Target, a pyridoxamine 5'-phosphate oxidase family protein from Actinomycetota: MLGMMSIAVGLAALAERIDEFGPIAYLVSVSSEGSPHVVSVRTSWEDGRVVVGAGRQTLANAEARPDVTLLWSAPPGSGYCLIVDGTARLLPDAAEPTLGIDPTTGVLHRTPEGDPAEPSCIKLLSPS

Starting binder, a 63-residue minibinder: LPFDLVVYQVKLKDADKIADKIRKQAKKNGQIVQVMVFPLEDGKHADILVFYMDGSAPYGYNR

Predicted starting complex, target first:
């Protein structure tokens, strides 16, 4: 029960929360200089992964360094953002360059403006 | 990622001033890699994304 629930429940919980936050996220990748590159992307949930279109720089970054982060900002007044780490792969057969991001971690993280009486971190998906 | 990330959501009219304050404070201490400002579509708020050197953030998702 617990082992199967930790992975399948984690992905289901993550998908549900992504749907609640909406389709627009920031995609963070690492440039060849080691700096963060951030673009706003429209996400969809397909077959247990997040799918986004990739511009030239994002594609180059993610192909060289596939560990990326997606961030959905807190809706005004909510006090939590959603942060998803994952592994990016170029999807075949797309008309435009498209990344599939397989989630490895997913957390709700309290913003500095959030209520300090609330949990600082709520894990939705963990690697183990 | 080799960064810690902290996100502030502020009023859009204050965002550039707050971001610049964060940059100046962190430049003095050498903790911040980059600060970025993204206006929200409500026309009233912005996100400030603050990237710290790994392990340097006072607050971050890597806890």

The site was a largely nonpolar strand surface of the target, including Y26, V28, P36, V38 and L71, bordered by loops carrying S73 to P76 and P112. The binder covered it with three strands and its two terminal loops. All structures were predicted, and every outcome came from scoring their interfaces rather than from measurement. Each variant was compared with the baseline, the best design up to that point.

## Variant 1: D47N/F51K

D47N/F51K was far inferior by the score, and no reliable pose emerged. On the binder's third strand, D47 had hydrogen-bonded to target Y26 and S73, while F51 had packed against target V28, P36 and V38. Burying lysine in that nonpolar patch was probably costly, though removing the aspartate's charge may also have mattered.

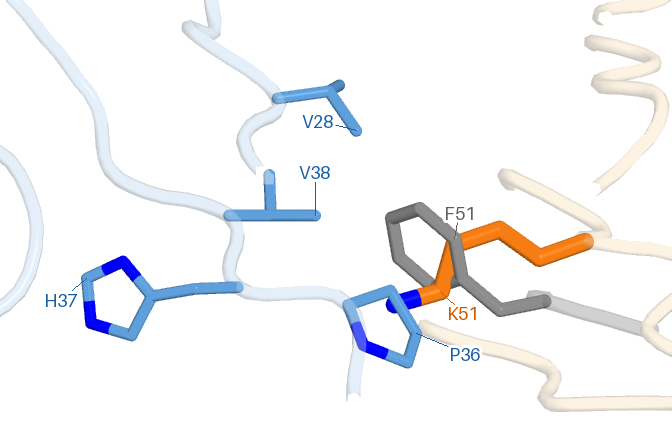
F51K near target V28, P36, H37 and V38, with the old side chain in gray, the new one in orange and target residues in blue. Only one of the repeated predictions is pictured each time, with dashes for its possible hydrogen bonds; the text goes by what most predictions agree on, which may be fewer bonds.

## Variant 2: F3Q

F3Q was predicted to bind more weakly. In the binder's N-terminal loop, F3 had rested on target S35 and P36, whereas glutamine found no lasting contact. The pose shifted, and binder L1 and P2 left target V28, T69 and V30, suggesting that the ring had anchored the whole loop.

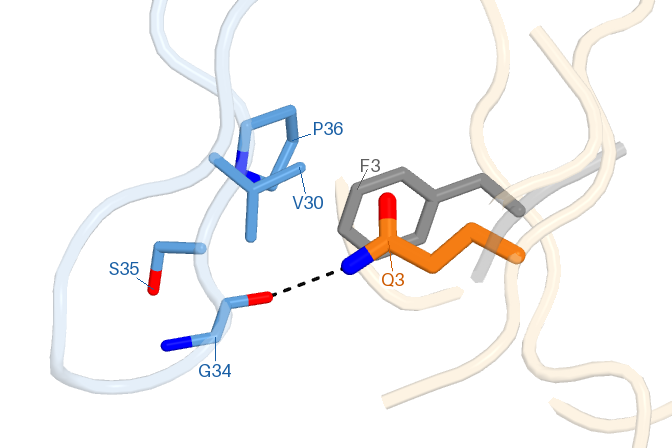
F3Q beside target V30, G34, S35 and P36.

## Variant 3: Y59I/G60L

Y59I/G60L left the score essentially unchanged. In the binder's C-terminal loop, Y59 had packed on target H109 and G60 had grazed it; neither replacement engaged the target. Binder V33, L49 and Y61 also gave up contacts, so these interactions appeared dispensable. The baseline was retained.

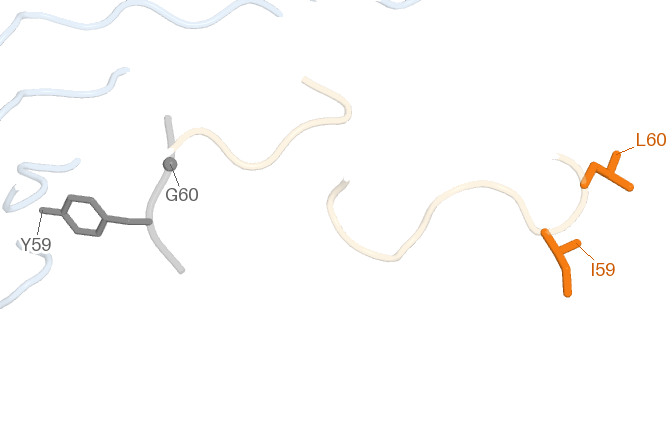
Y59I/G60L, with the old binder overlaid on the new pose and no target residue close enough to draw.

## Variant 4: Y8L/Y59W

Y8L/Y59W was superior by the score and became the baseline. On the binder's first strand, leucine kept the packing that Y8 had made on target P112. W59 only brushed P112, whereas Y59 had rested on target H109, and binder L49 lost contact with target Y26. These contacts did not explain the gain, and neither mutation was tested alone.

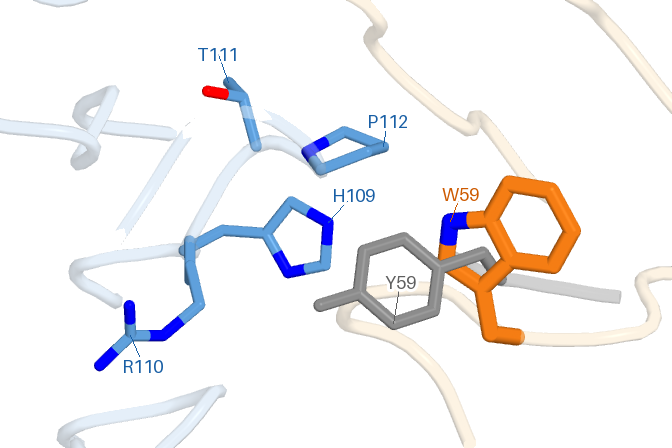
Y59W near target H109, R110, T111 and P112.

## Variant 5: Q9P/N62D

Weaker binding was predicted for Q9P/N62D. Binder Q9, on the first strand, had hydrogen-bonded to target S73 and the A74 backbone. Proline, which cannot donate such bonds and fits strands poorly, lost both, and the pose shifted. In the C-terminal loop, D62 merely skimmed target V107, C121 and K123, where N62 had made no stable contact. Proline was the likelier cause, although it was not isolated.

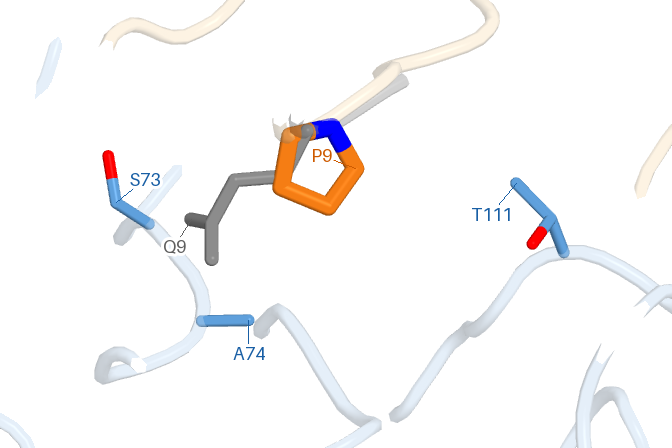
Q9P beside target S73, A74 and T111.

## Variant 6: F3K/Y61H

F3K/Y61H was predicted to bind much more weakly. Binder F3 had packed on target V30, S35 and P36, and binder Y61 on target I83 and H109. Neither replacement held a contact, the pose moved, and binder L1 again left target V28 and T69. Both terminal loops had exchanged a large ring for a more polar group, probably loosening them together.

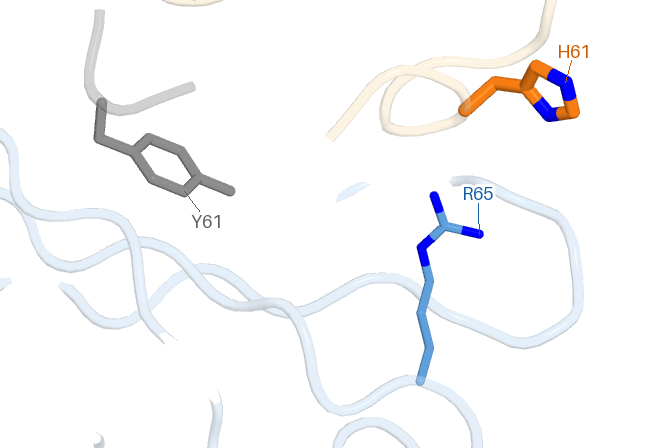
Y61H and target R65, with the old binder overlaid on the new pose.

## Variant 7: L8Y/H45Y

L8Y/H45Y proved inferior by the score. Binder L8 had packed on target P112, but the restored tyrosine only grazed target T111 in a shifted pose. On the third strand, Y45 packed on target P76, whereas H45 had just reached target E113. The lost P112 packing may have outweighed that new contact, but the two effects were not separated.

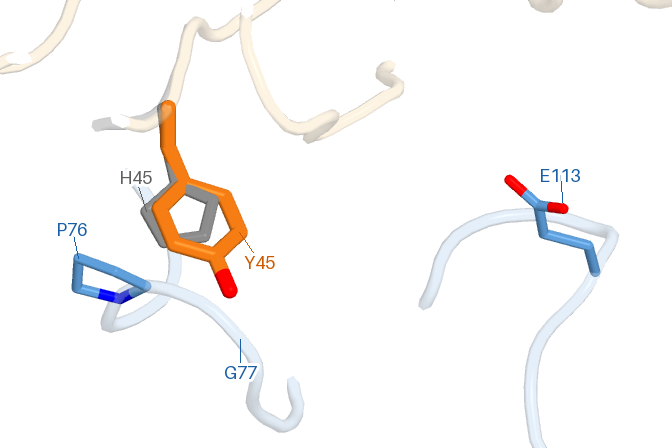
H45Y near target P76, G77 and E113.

## Variant 8: F38L

F38L scored about level with the baseline and was not adopted. On the binder's second strand, F38 had packed on target Y26 and V38; the smaller leucine reached only Y26. Binder V7 gained a backbone hydrogen bond to target H109, while the bonds from binder Q9 to target S73 and from binder D47 to target Y26 disappeared. An aromatic ring seemed unnecessary here.

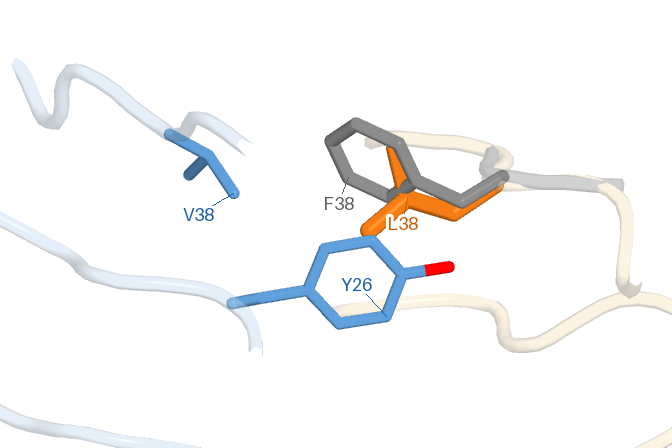
F38L with target Y26 and V38, the old binder overlaid on the new pose.

## Variant 9: M36I/D47R

M36I/D47R was greatly inferior by the score, and the binder could not be placed with confidence. Binder M36, on the second strand, had lain against target P36 and V38. Isoleucine preserved its nonpolar character, whereas arginine replaced D47, the compact partner of target Y26 and S73, with a long, oppositely charged chain. D47R was therefore the more plausible cause, though no dependable structure supported this.

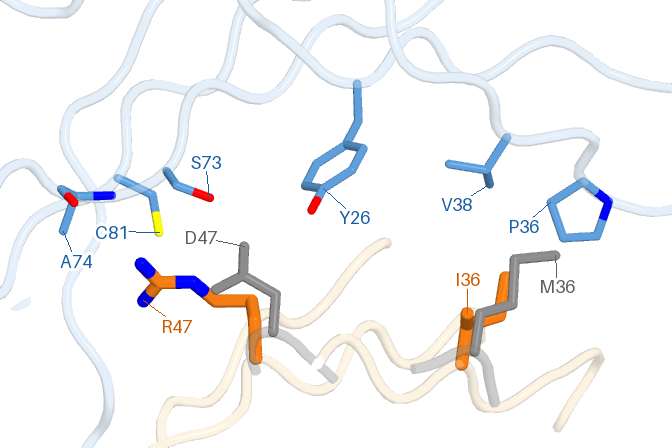
M36I/D47R with target Y26, P36, V38, S73, A74 and C81.

## Variant 10: Q34L/F38Q

The model predicted that Q34L/F38Q would bind more weakly. On the second strand, L34 packed on target P36 as Q34 had, while Q38 kept target Y26 but lost target V38. Binder F3 and M36 each shed a contact, and binder K21 and L49 each gained one. Since F38L had also lost V38 without penalty, glutamine's polarity was a better candidate explanation, although Q34L could have contributed.

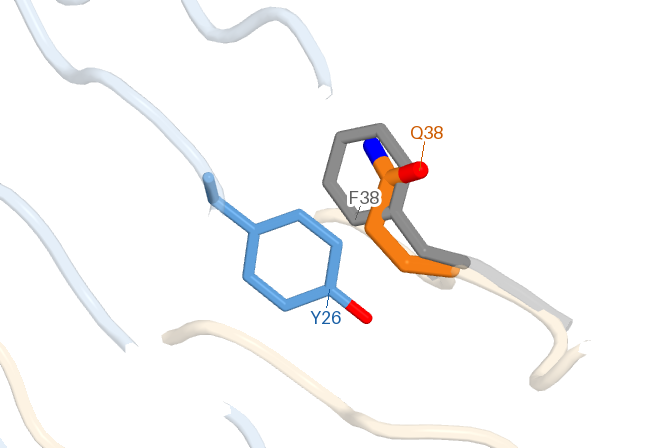
F38Q beside target Y26, with the old binder overlaid on the new pose.

## Variant 11: F3S/F51L

F3S/F51L was predicted to bind far more weakly. Serine lost the packing of binder F3 on target V30, S35 and P36, and L51 retained target P36 and V38 but not V28. The pose shifted and binder L1 and P2 detached, as with F3Q. New packing by binder L5, L49 and M53 apparently could not compensate for shrinking both aromatic side chains.

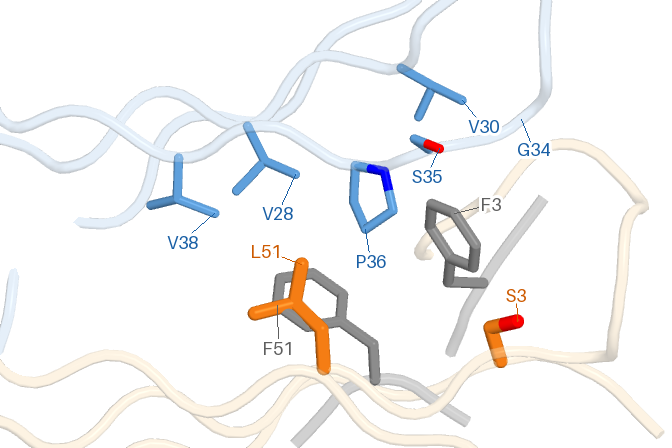
F3S/F51L with target V28, V30, G34, S35, P36 and V38.

## Variant 12: L49R/F51E

By the score, L49R/F51E was markedly inferior, and it gave no trustworthy pose. Binder L49 had packed on target V38 and L71, alongside F51 on target V28, P36 and V38. Both third-strand positions faced nonpolar surface, where stripping water from two charged groups would be expected to carry a heavy cost.

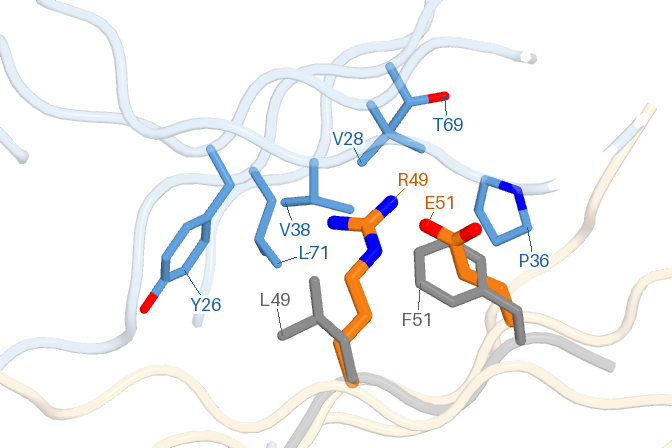
L49R/F51E overlaid on the earlier design's pose, with target Y26, V28, P36, V38, T69 and L71.

## Variant 13: F38M

F38M made no appreciable difference to the score, and the baseline stood. Methionine reproduced the phenylalanine's packing on target Y26 and V38. Binder V7 gained contact with target H109, while binder D47 left target Y26 and binder F3 left target V30. Together with F38L, this suggested that position 38 accepted several sizeable nonpolar side chains.

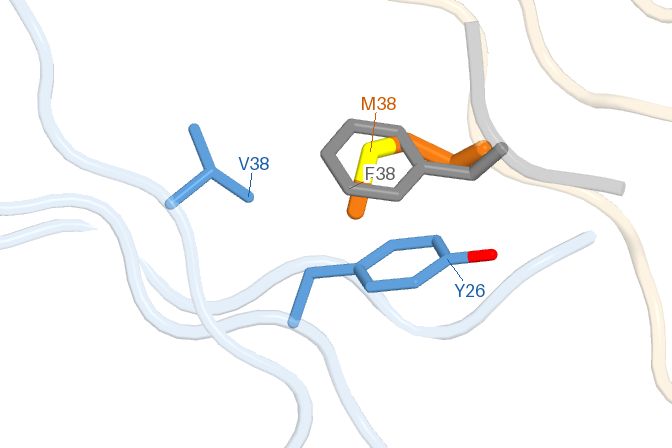
F38M against target Y26 and V38.

## Variant 14: H45F

Predicted binding was comparable with H45F, which was not kept. Phenylalanine packed on target P76, where histidine had made only a glancing contact with target E113. Neither this ring nor the earlier tyrosine had accompanied an improvement, so P76 packing seemed to offer little.

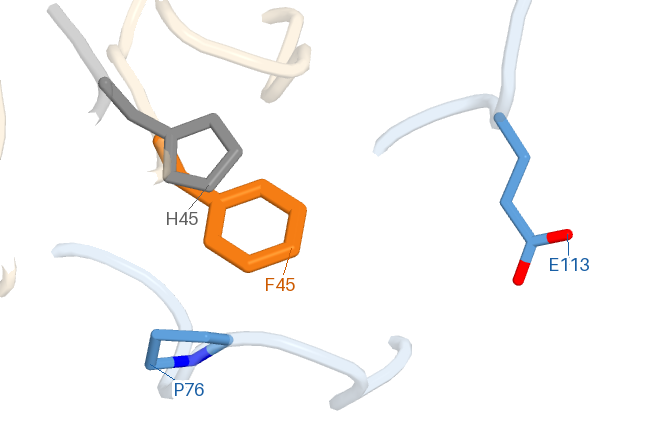
H45F near target P76 and E113.

## Variant 15: D47H

D47H alone was predicted to bind much more weakly. Histidine kept a hydrogen bond to target Y26 but only packed against target S73, and binder Q9 lost its bonds to S73 and the A74 backbone. The bulkier ring probably disrupted this polar network. Variants 8 and 13 had tolerated losing the Y26 bond, which pointed to the S73 and A74 side as the more important.

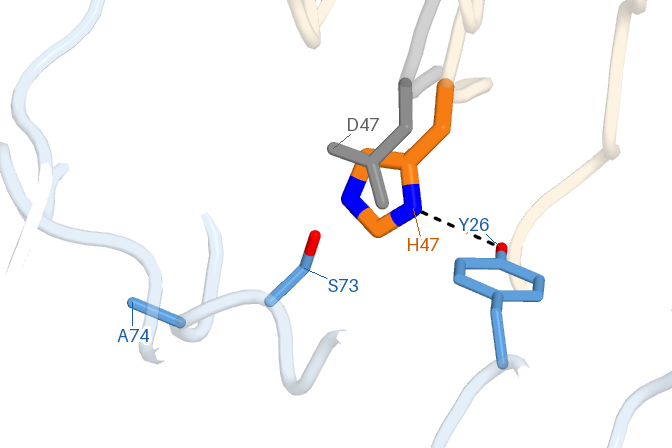
D47H with target Y26, S73 and A74.

## Variant 16: V7Y/M36F

V7Y/M36F was predicted to bind more tightly and was carried forward. Binder V7, on the first strand, had packed on target L71 and T111. Tyrosine kept both, added packing on target A74 and C81, and hydrogen-bonded to S73 and the A74 backbone. F36 covered target P36 and V38 as methionine had. The pose shifted, moving binder L49 from target L71 to Y26. Tyrosine's combination of ring and hydroxyl offered a plausible explanation, but its share of the gain was not isolated.

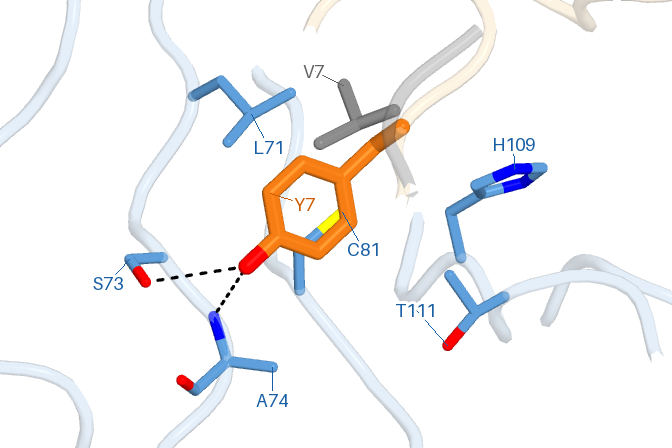
V7Y with target L71, S73, A74, C81, H109 and T111, the old binder overlaid on the new pose.

## Variant 17: L1M

L1M was superior by the score and became the new baseline. At the binder's N-terminus, leucine had packed on target V28 and T69; methionine kept V28 and exchanged T69 for V30 and V68. Its longer, flexible chain probably fitted this group of valines better.

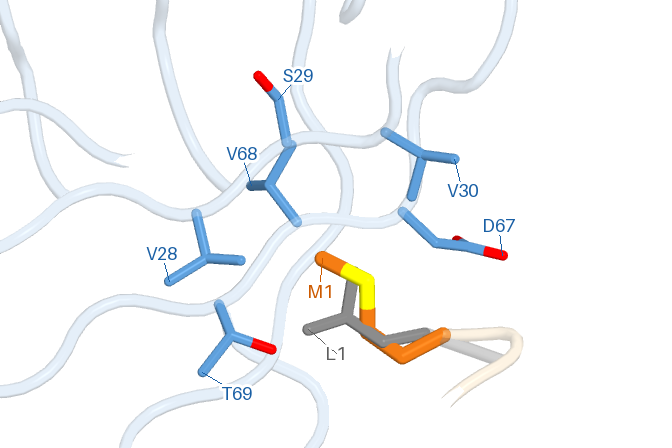
L1M with target V28, S29, V30, D67, V68 and T69.

## Variant 18: M1W

The score for M1W was similar to the baseline's, so methionine stayed. Tryptophan kept target V28 and V30 and traded V68 for T69. Binder R63 gained packing on target D67 and D85 and a hydrogen bond to the V68 backbone, while binder Y61 left target H109. Position 1 appeared to tolerate extra bulk without benefiting from it.

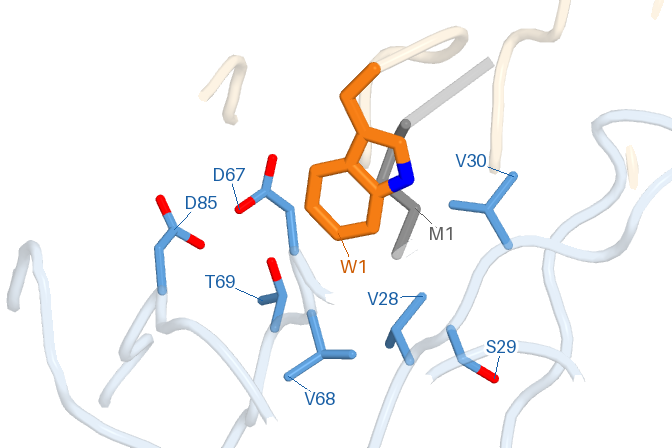
M1W with target V28, S29, V30, D67, V68, T69 and D85.

## Variant 19: W59Q

W59Q had little effect on predicted binding and was not retained. In this baseline, binder W59 had packed on target H109 and P112. Glutamine made no persistent contact, and binder Y61 also lost H109. As in variant 3, packing from position 59 appeared expendable.

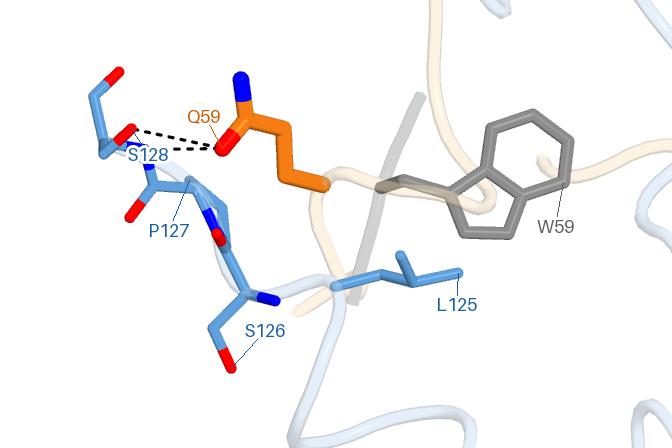
W59Q with target L125, S126, P127 and S128, the old binder overlaid on the new pose.

## Resulting design and target preferences

The best design was variant 17, which carried L1M/V7Y/Y8L/M36F/Y59W and was far superior to the starting binder by the score.

Its sequence was: MPFDLVYLQVKLKDADKIADKIRKQAKKNGQIVQVFVFPLEDGKHADILVFYMDGSAPWGYNR

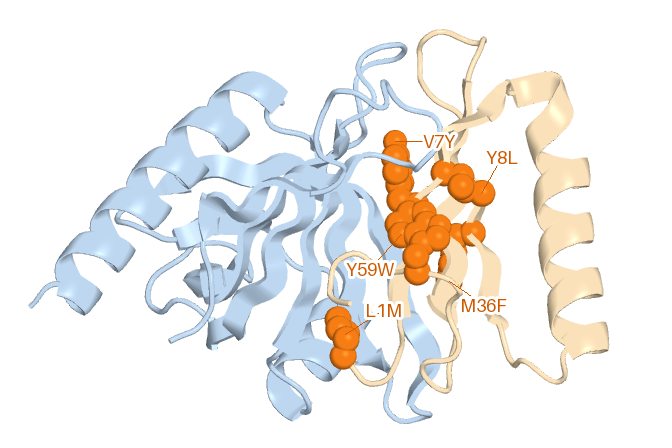
The final complex, with the target in pale blue, the binder in pale orange and side chains differing from the start as orange spheres.

The predictions favored nonpolar coverage of target V28, V30, P36 and V38. Binder F3 appeared to anchor the N-terminal loop, where methionine or tryptophan suited position 1. F36, L49 and F51 formed the central packing, and position 38 accepted phenylalanine, leucine or methionine against target Y26.

Beside this patch, the models favored hydrogen bonds to target S73 and the A74 backbone, supplied by a compact aspartate at binder position 47, glutamine at 9 and tyrosine at 7. Y7 also packed on target L71 and C81, though it was only tested together with F36. Leucine was preferred to tyrosine at position 8, again only in paired mutations, while positions 45 and 59 were permissive.

The predictions argued against polar residues at binder position 3 and against replacing D47. On evidence from paired mutations only, they also disfavored charges at 49 and 51, proline at 9 and glutamine at 38.